# Fitting a minibinder to a nucleotidyltransferase domain

The surface our binder covers runs from a helix, across strands bearing acidic side chains, to a loop and a largely nonpolar patch. It belongs to a polymerase beta nucleotidyltransferase domain-containing protein from Candidatus Roizmanbacteria.

Target sequence: MIKTSISSVDMSCITNILGKYLDEKRHNAFIFGSVARKNMGRSSDIDIGIEGEALSPQTYFAIKNDFEESNLPYTIDVVQFSRVDERFKKIAKKDIIPLPVSQ

Starting minibinder, 92 residues: QKLKELADKFKKSFEKFEDSDDEFGQRKFRSLFAEFQYFVRENREEFESIASDSSADNYRAFYIISKDTSGKSRKELEELRESVIKAVLRAD

Backbone model:
Amino acid sequence: MIKTSISSVDMSCITNILGKYLDEKRHNAFIFGSVARKNMGRSSDIDIGIEGEALSPQTYFAIKNDFEESNLPYTIDVVQFSRVDERFKKIAKKDIIPLPVSQ
Amino acid sequence: QKLKELADKFKKSFEKFEDSDDEFGQRKFRSLFAEFQYFVRENREEFESIASDSSADNYRAFYIISKDTSGKSRKELEELRESVIKAVLRAD
């Protein structure tokens, strides 16, 4: 399997989890990295970027825990772009898939 | 107790981090390290007290992490992080 299509059910799960902690007025979320229009290997890793107001360490790990407790068939990495340098942002943002954070 | 719980979560997150030589893997490590720096800064007084009671090396590691780690290699950052996390997890 080479195509990186995420099912609508899995996409809803991702956005529902993010919506518990993020606010569309203060945050922007997106998928980046290998999944954003790239071919995937055996198990798929999804890198989620969050921009805007910084999250506390407690909230950061709450989001990660919710993803780990979900039934998603992916390993989810969460990266706060407020805590990364401009080179990281440049590399990561070459290809992104926007994620709506409020529903 | 909350400090130890978060420190342990960081330790486990770093242990699960794959050793990747590519530029993207290196930058993902530094983003997780930046999250750890924020954690240390948000709890500066507690970390400083713990590190001061631990050892001079642990206090130095705390001080560097709390201020500026630019120019440090990944190995140096790992050593600094380990020193600070060990001090927190071993505190009573």

All structures and binding outcomes here are computational predictions, not laboratory measurements. Each trial modifies the reference, meaning the best design so far. Replacements are always in the binder.

## Trial 1

Q: What does F24->Y + A34->E + Y38->L do to the starting design?

A: Predicted binding is greatly reduced. Binder loop residue F24 originally rests on target F32, G33, I91 and A92, while A34 and Y38 in helix 2 meet target R83. The variant cannot be placed reliably, leaving the cause open.

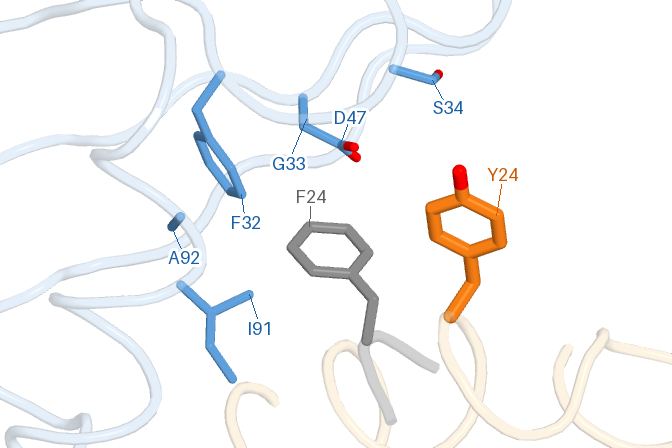
F24->Y is overlaid on the earlier pose near target F32 and I91, with the old side chain gray, the new orange and target residues blue. Throughout, dashed lines are the polar contacts of just the one model drawn; the discussion ignores those that don't recur across predictions.

## Trial 2

Q: How does F24->Y + E35->A + Y38->H fare?

A: It scores far below the reference, with no dependable pose. Alanine cannot reproduce E35's hydrogen bond to target Q80 or salt bridge to target R83. Tyrosine's hydroxyl may also suit the nonpolar patch poorly, though it is not tested alone.

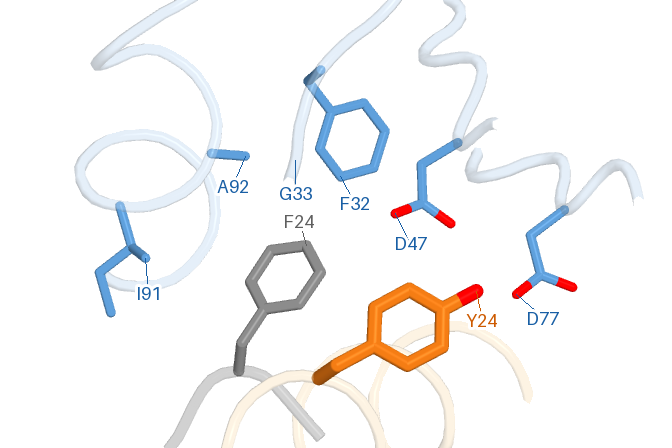
F24->Y is overlaid on the earlier pose near target F32, I91 and A92.

## Trial 3

Q: What about K9->G + A34->L + E35->L?

A: The modelled interaction gets weaker, and the pose is uncertain. Glycine removes the helix 1 side chain lying against target F61, while L35 cannot make glutamate's polar bonds to target Q80 and R83. Either loss could matter.

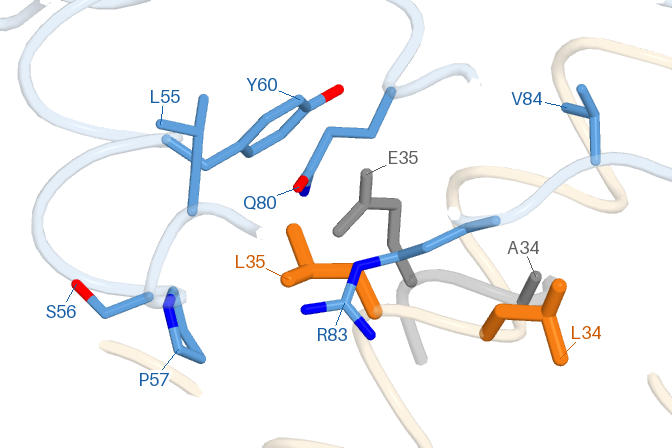
E35->L and A34->L appear with target P57, Y60, Q80 and R83.

## Trial 4

Q: What follows from R27->G + S31->A + Y38->E?

A: Predicted binding is greatly improved, and this becomes the reference. In helix 2, R27 sat close to target R87, so glycine plausibly relieves repulsion between positive charges. A31 only grazes the target, and E38 retains tyrosine's contacts with target P57 and R83, where a negative charge should be welcome. Their separate contributions are unknown.

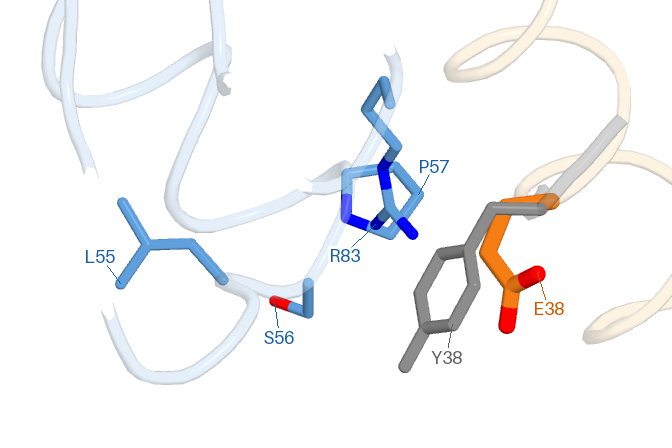
Y38->E is shown beside target P57 and R83.

## Trial 5

Q: Where does S13->D + E23->D + E35->K land?

A: Far below the reference. The binder adopts another pose, with position 13 leaving target F61 and position 35 leaving target Y60, Q80 and R83. Repulsion between the new lysine and that arginine is one plausible cause.

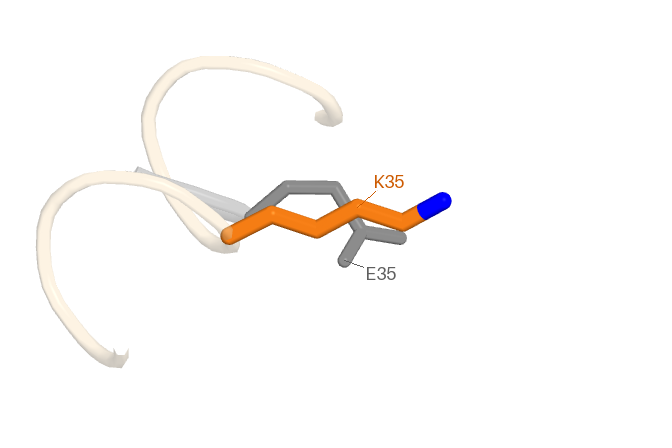
E35->K is shown with the old binder overlaid on the new pose and no target residue near enough to draw.

## Trial 6

Q: How does the calculation treat F17->G + E42->L?

A: It is strongly disfavored. The pose shifts, position 42 moves from target P57 to Q58, and binder L6 and K9 leave target F61. F17 had no consistent target contact, so glycine may act by loosening helix 1.

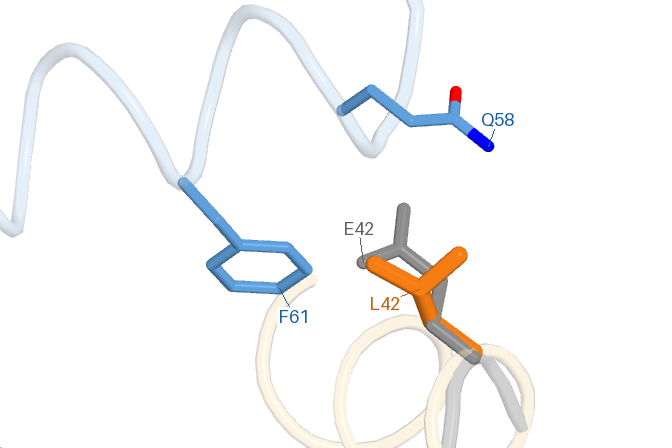
E42->L appears near target Q58 and F61, with the old binder overlaid on the new pose.

## Trial 7

Q: What happens with F24->G + G27->D + E38->R?

A: The modelled interaction gets much weaker, and no reliable pose emerges. Glycine removes the ring covering target F32, F88 and I91, while arginine would bring positive charge toward target R83. Both could hurt.

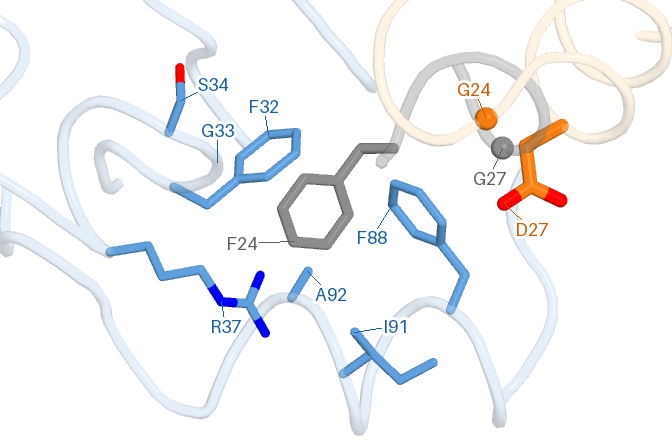
F24->G and G27->D are overlaid on the earlier pose near target F32, F88 and I91.

## Trial 8

Q: And L6->M + E35->I + F39->M?

A: Predicted binding is essentially unchanged, so the reference stays. The methionines preserve contact with target F61 and P57. I35 trades polar bonds for packing against target P57, Y60 and R83, suggesting that this position need not be charged.

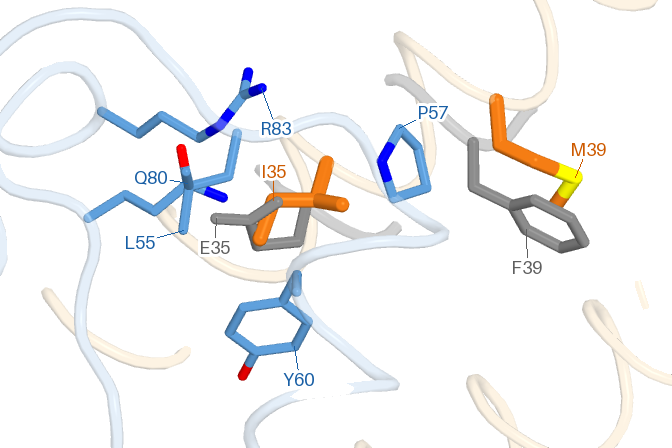
E35->I and F39->M are drawn with target P57, Y60 and R83.

## Trial 9

Q: What would you expect from K9->A + E23->L + A31->E?

A: It scores far below the reference and lacks a trustworthy pose. Alanine offers target F61 less surface than lysine did, and glutamate at 31 may crowd target V79, R83 and V84.

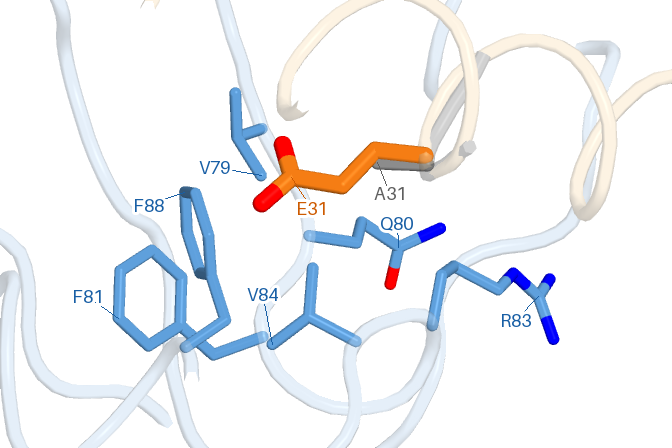
A31->E is overlaid on the earlier pose near target V79, R83 and V84.

## Trial 10

Q: What does K9->G + A34->L + E35->L do on the present reference?

A: The modelled interaction gets stronger, and all three are carried forward. L34 lies against target R83 and L35 against target P57, Y60 and R83, while G9 hardly reaches target F61. Leucine plausibly suits those rings and arginine's hydrocarbon stem. The same replacements were disfavored in trial 3, so their effect depends on the surrounding sequence.

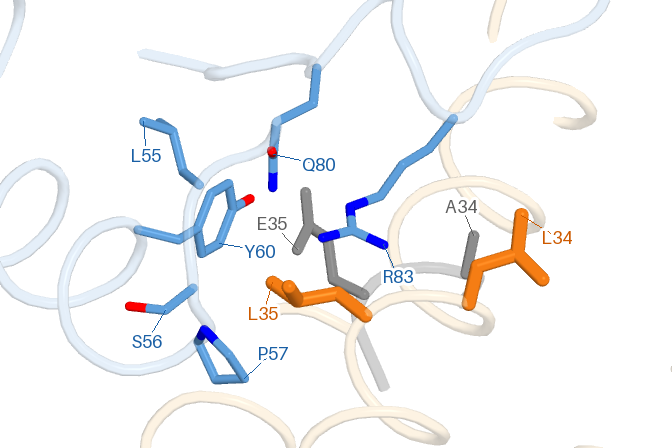
E35->L and A34->L are shown against target P57, Y60 and R83.

## Trial 11

Q: How does A31->D + L34->W compare?

A: Predicted binding is greatly reduced. D31 gains a hydrogen bond to the backbone of target Q80, and W34 still meets target R83. However, that arginine loses its backbone hydrogen bond with binder R30 and its packing with binder L35, perhaps through crowding.

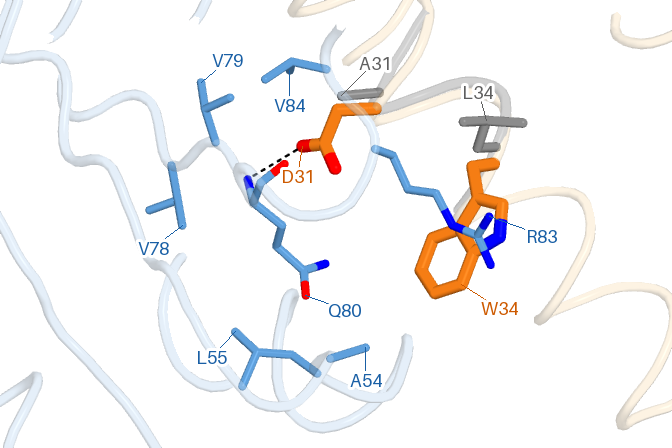
A31->D and L34->W appear with target V79, Q80 and R83.

## Trial 12

Q: What comes of L32->W + L34->E + E38->L?

A: The calculation strongly disfavors it. Position 32 in helix 2 loses most of its contact with target Y60, and L38 cannot keep the salt bridge to target R83. E34 touches that arginine but apparently does not compensate.

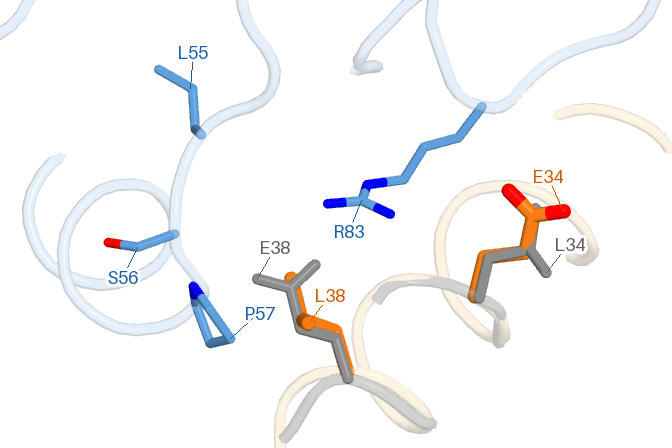
E38->L and L34->E are drawn beside target P57 and R83.

## Trial 13

Q: What is the effect of G9->F + S13->E?

A: Predicted binding is improved, giving a new reference. Both helix 1 positions previously only brushed the target. Now F9 nestles against target Y60, F61 and K64, and E13 forms a salt bridge with that lysine. Aromatic packing and charge pairing may both contribute.

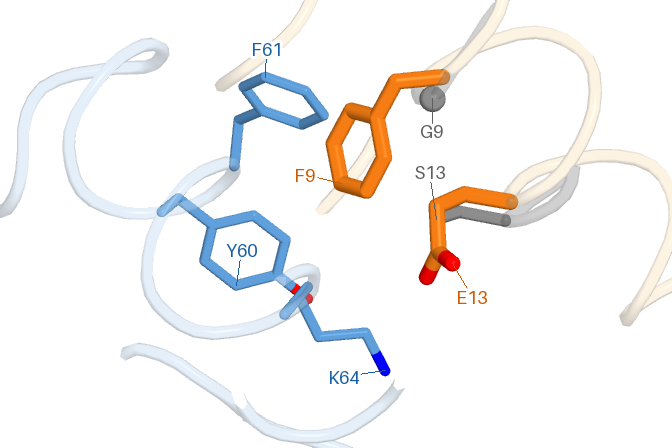
G9->F and S13->E are shown with target Y60, F61 and K64.

## Trial 14

Q: Where does F9->G + F62->L score?

A: Below the reference. G9 keeps only a glancing contact with target F61. Binder position 62, in helix 3, has no consistent target contact either way, so the missing ring at 9 is the likelier cause.

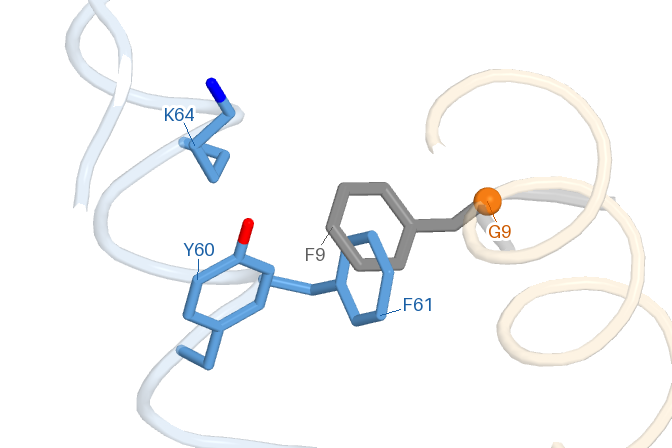
F9->G appears beside target Y60, F61 and K64.

## Trial 15

Q: How about A31->Q + E38->Q + E42->L?

A: The modelled interaction gets much weaker, without a dependable pose. Neutral Q38 cannot form the salt bridge to target R83, and Q31 may be too large for its place beside that arginine. L42 also alters a contact with target P57.

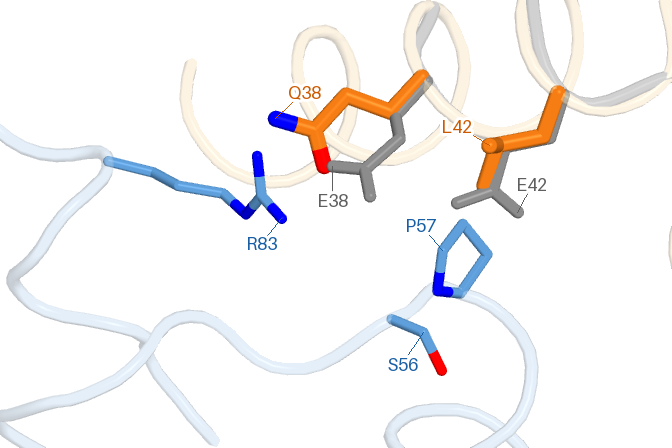
E38->Q and E42->L are overlaid on the earlier pose near target P57 and R83.

## Trial 16

Q: What results from F9->G + F24->M + R81->S?

A: Predicted binding is about unchanged, and the reference stands. M24 keeps target F88 and A92 but loses F32 and I91, G9 gives up the ring's packing, and binder position 81 stays off the interface. Binder F10 and E13 gain contacts, but they also did in trial 14, so the contacts do not explain this tolerance.

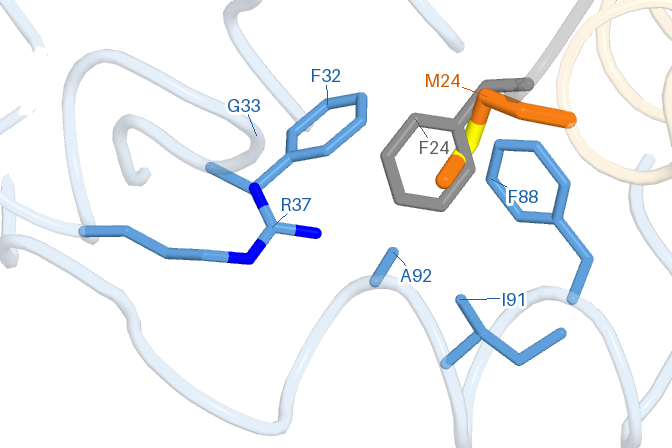
F24->M is drawn among target F32, F88, I91 and A92.

## Trial 17

Q: How does L6->Q + F9->Y + E13->T fare?

A: It is disfavored by the calculation. Q6 loses target F61, Y9 retains F61 but loses target Y60 and K64, and T13 cannot form the salt bridge. Helix 1 seems to grip less well overall.

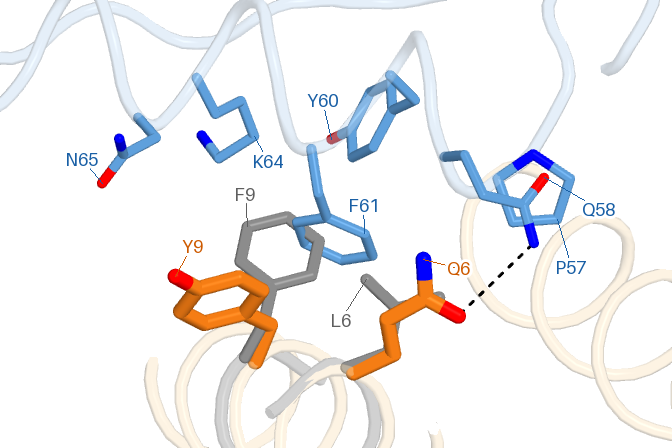
F9->Y and L6->Q appear with target Q58, Y60, F61 and K64.

## Trial 18

Q: What happens with E5->D + L6->A + A31->P?

A: It scores far below the reference, and its placement is uncertain. Shorter side chains at 5 and 6 may no longer reach target F61, while proline could disrupt helix 2.

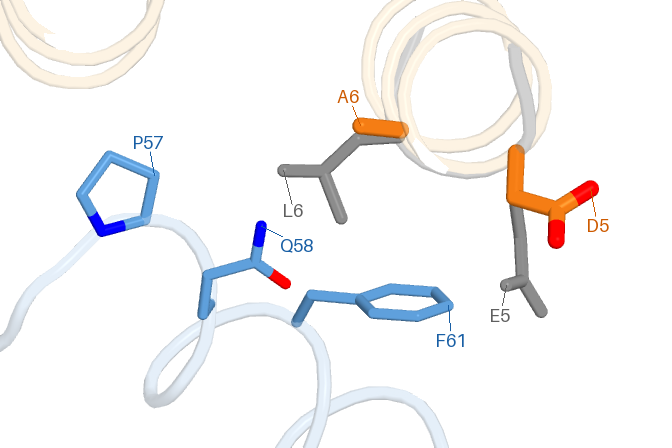
L6->A and E5->D are overlaid on the earlier pose near target Q58 and F61.

## Trial 19

Q: What does E13->A + F39->L do?

A: Predicted binding is reduced. L39 still meets target P57, but A13 loses the salt bridge to target K64, and binder L6 leaves target Q58. The missing charge pair is a plausible cause, though it is not isolated.

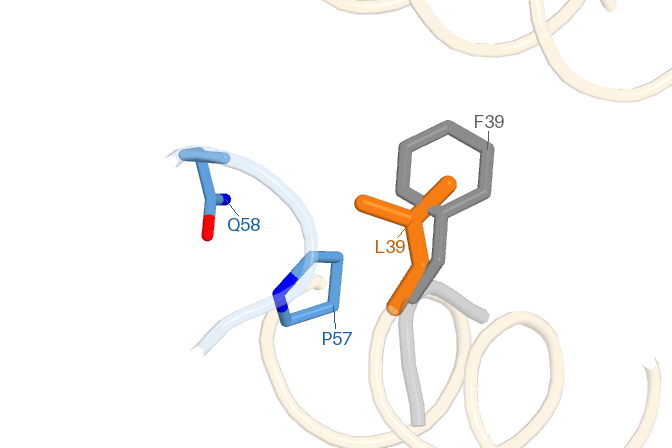
F39->L is shown beside target P57 and Q58.

## The resulting design

The best design comes from trial 13 and scores far above the start in predicted binding. It carries K9->F + S13->E + R27->G + S31->A + A34->L + E35->L + Y38->E.

Final sequence: QKLKELADFFKKEFEKFEDSDDEFGQGKFRALFLLFQEFVRENREEFESIASDSSADNYRAFYIISKDTSGKSRKELEELRESVIKAVLRAD

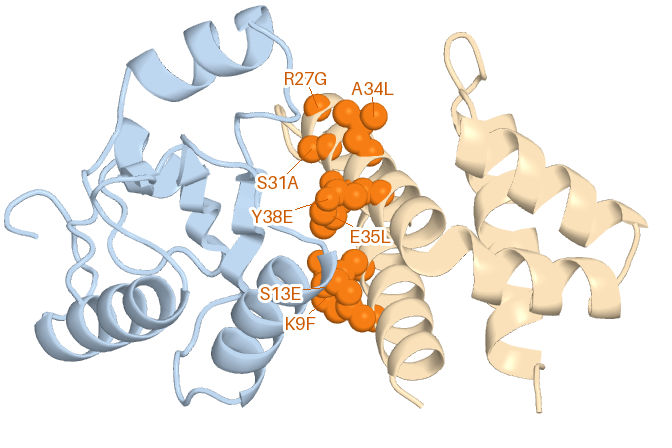
The final complex shows the target in pale blue and the binder in pale orange, with side chains that differ from the start as orange spheres.

## What this target wants

On helix 1, the predictions favor leucine at 6 and phenylalanine at 9 against target F61, with glutamate at 13 pairing with target K64. On helix 2, they favor a small residue at 31, leucines at 34 and 35, and glutamate at 38, together covering target P57, Y60 and R83. Glycine at 27 belongs to the combination with the largest predicted gain.

Retained from the start, binder F24 covers the nonpolar patch, although methionine is tolerated in one combination. Binder K28 pairs with target D47 and D77, and binder F39 and E42 rest on target P57.

The calculation disfavors designs with positive charge facing target R83 or R87, larger residues or proline at 31, glycine or tyrosine at 24, or leucine at 42. Because every trial combines replacements, these preferences remain inferences and may shift with the surrounding sequence.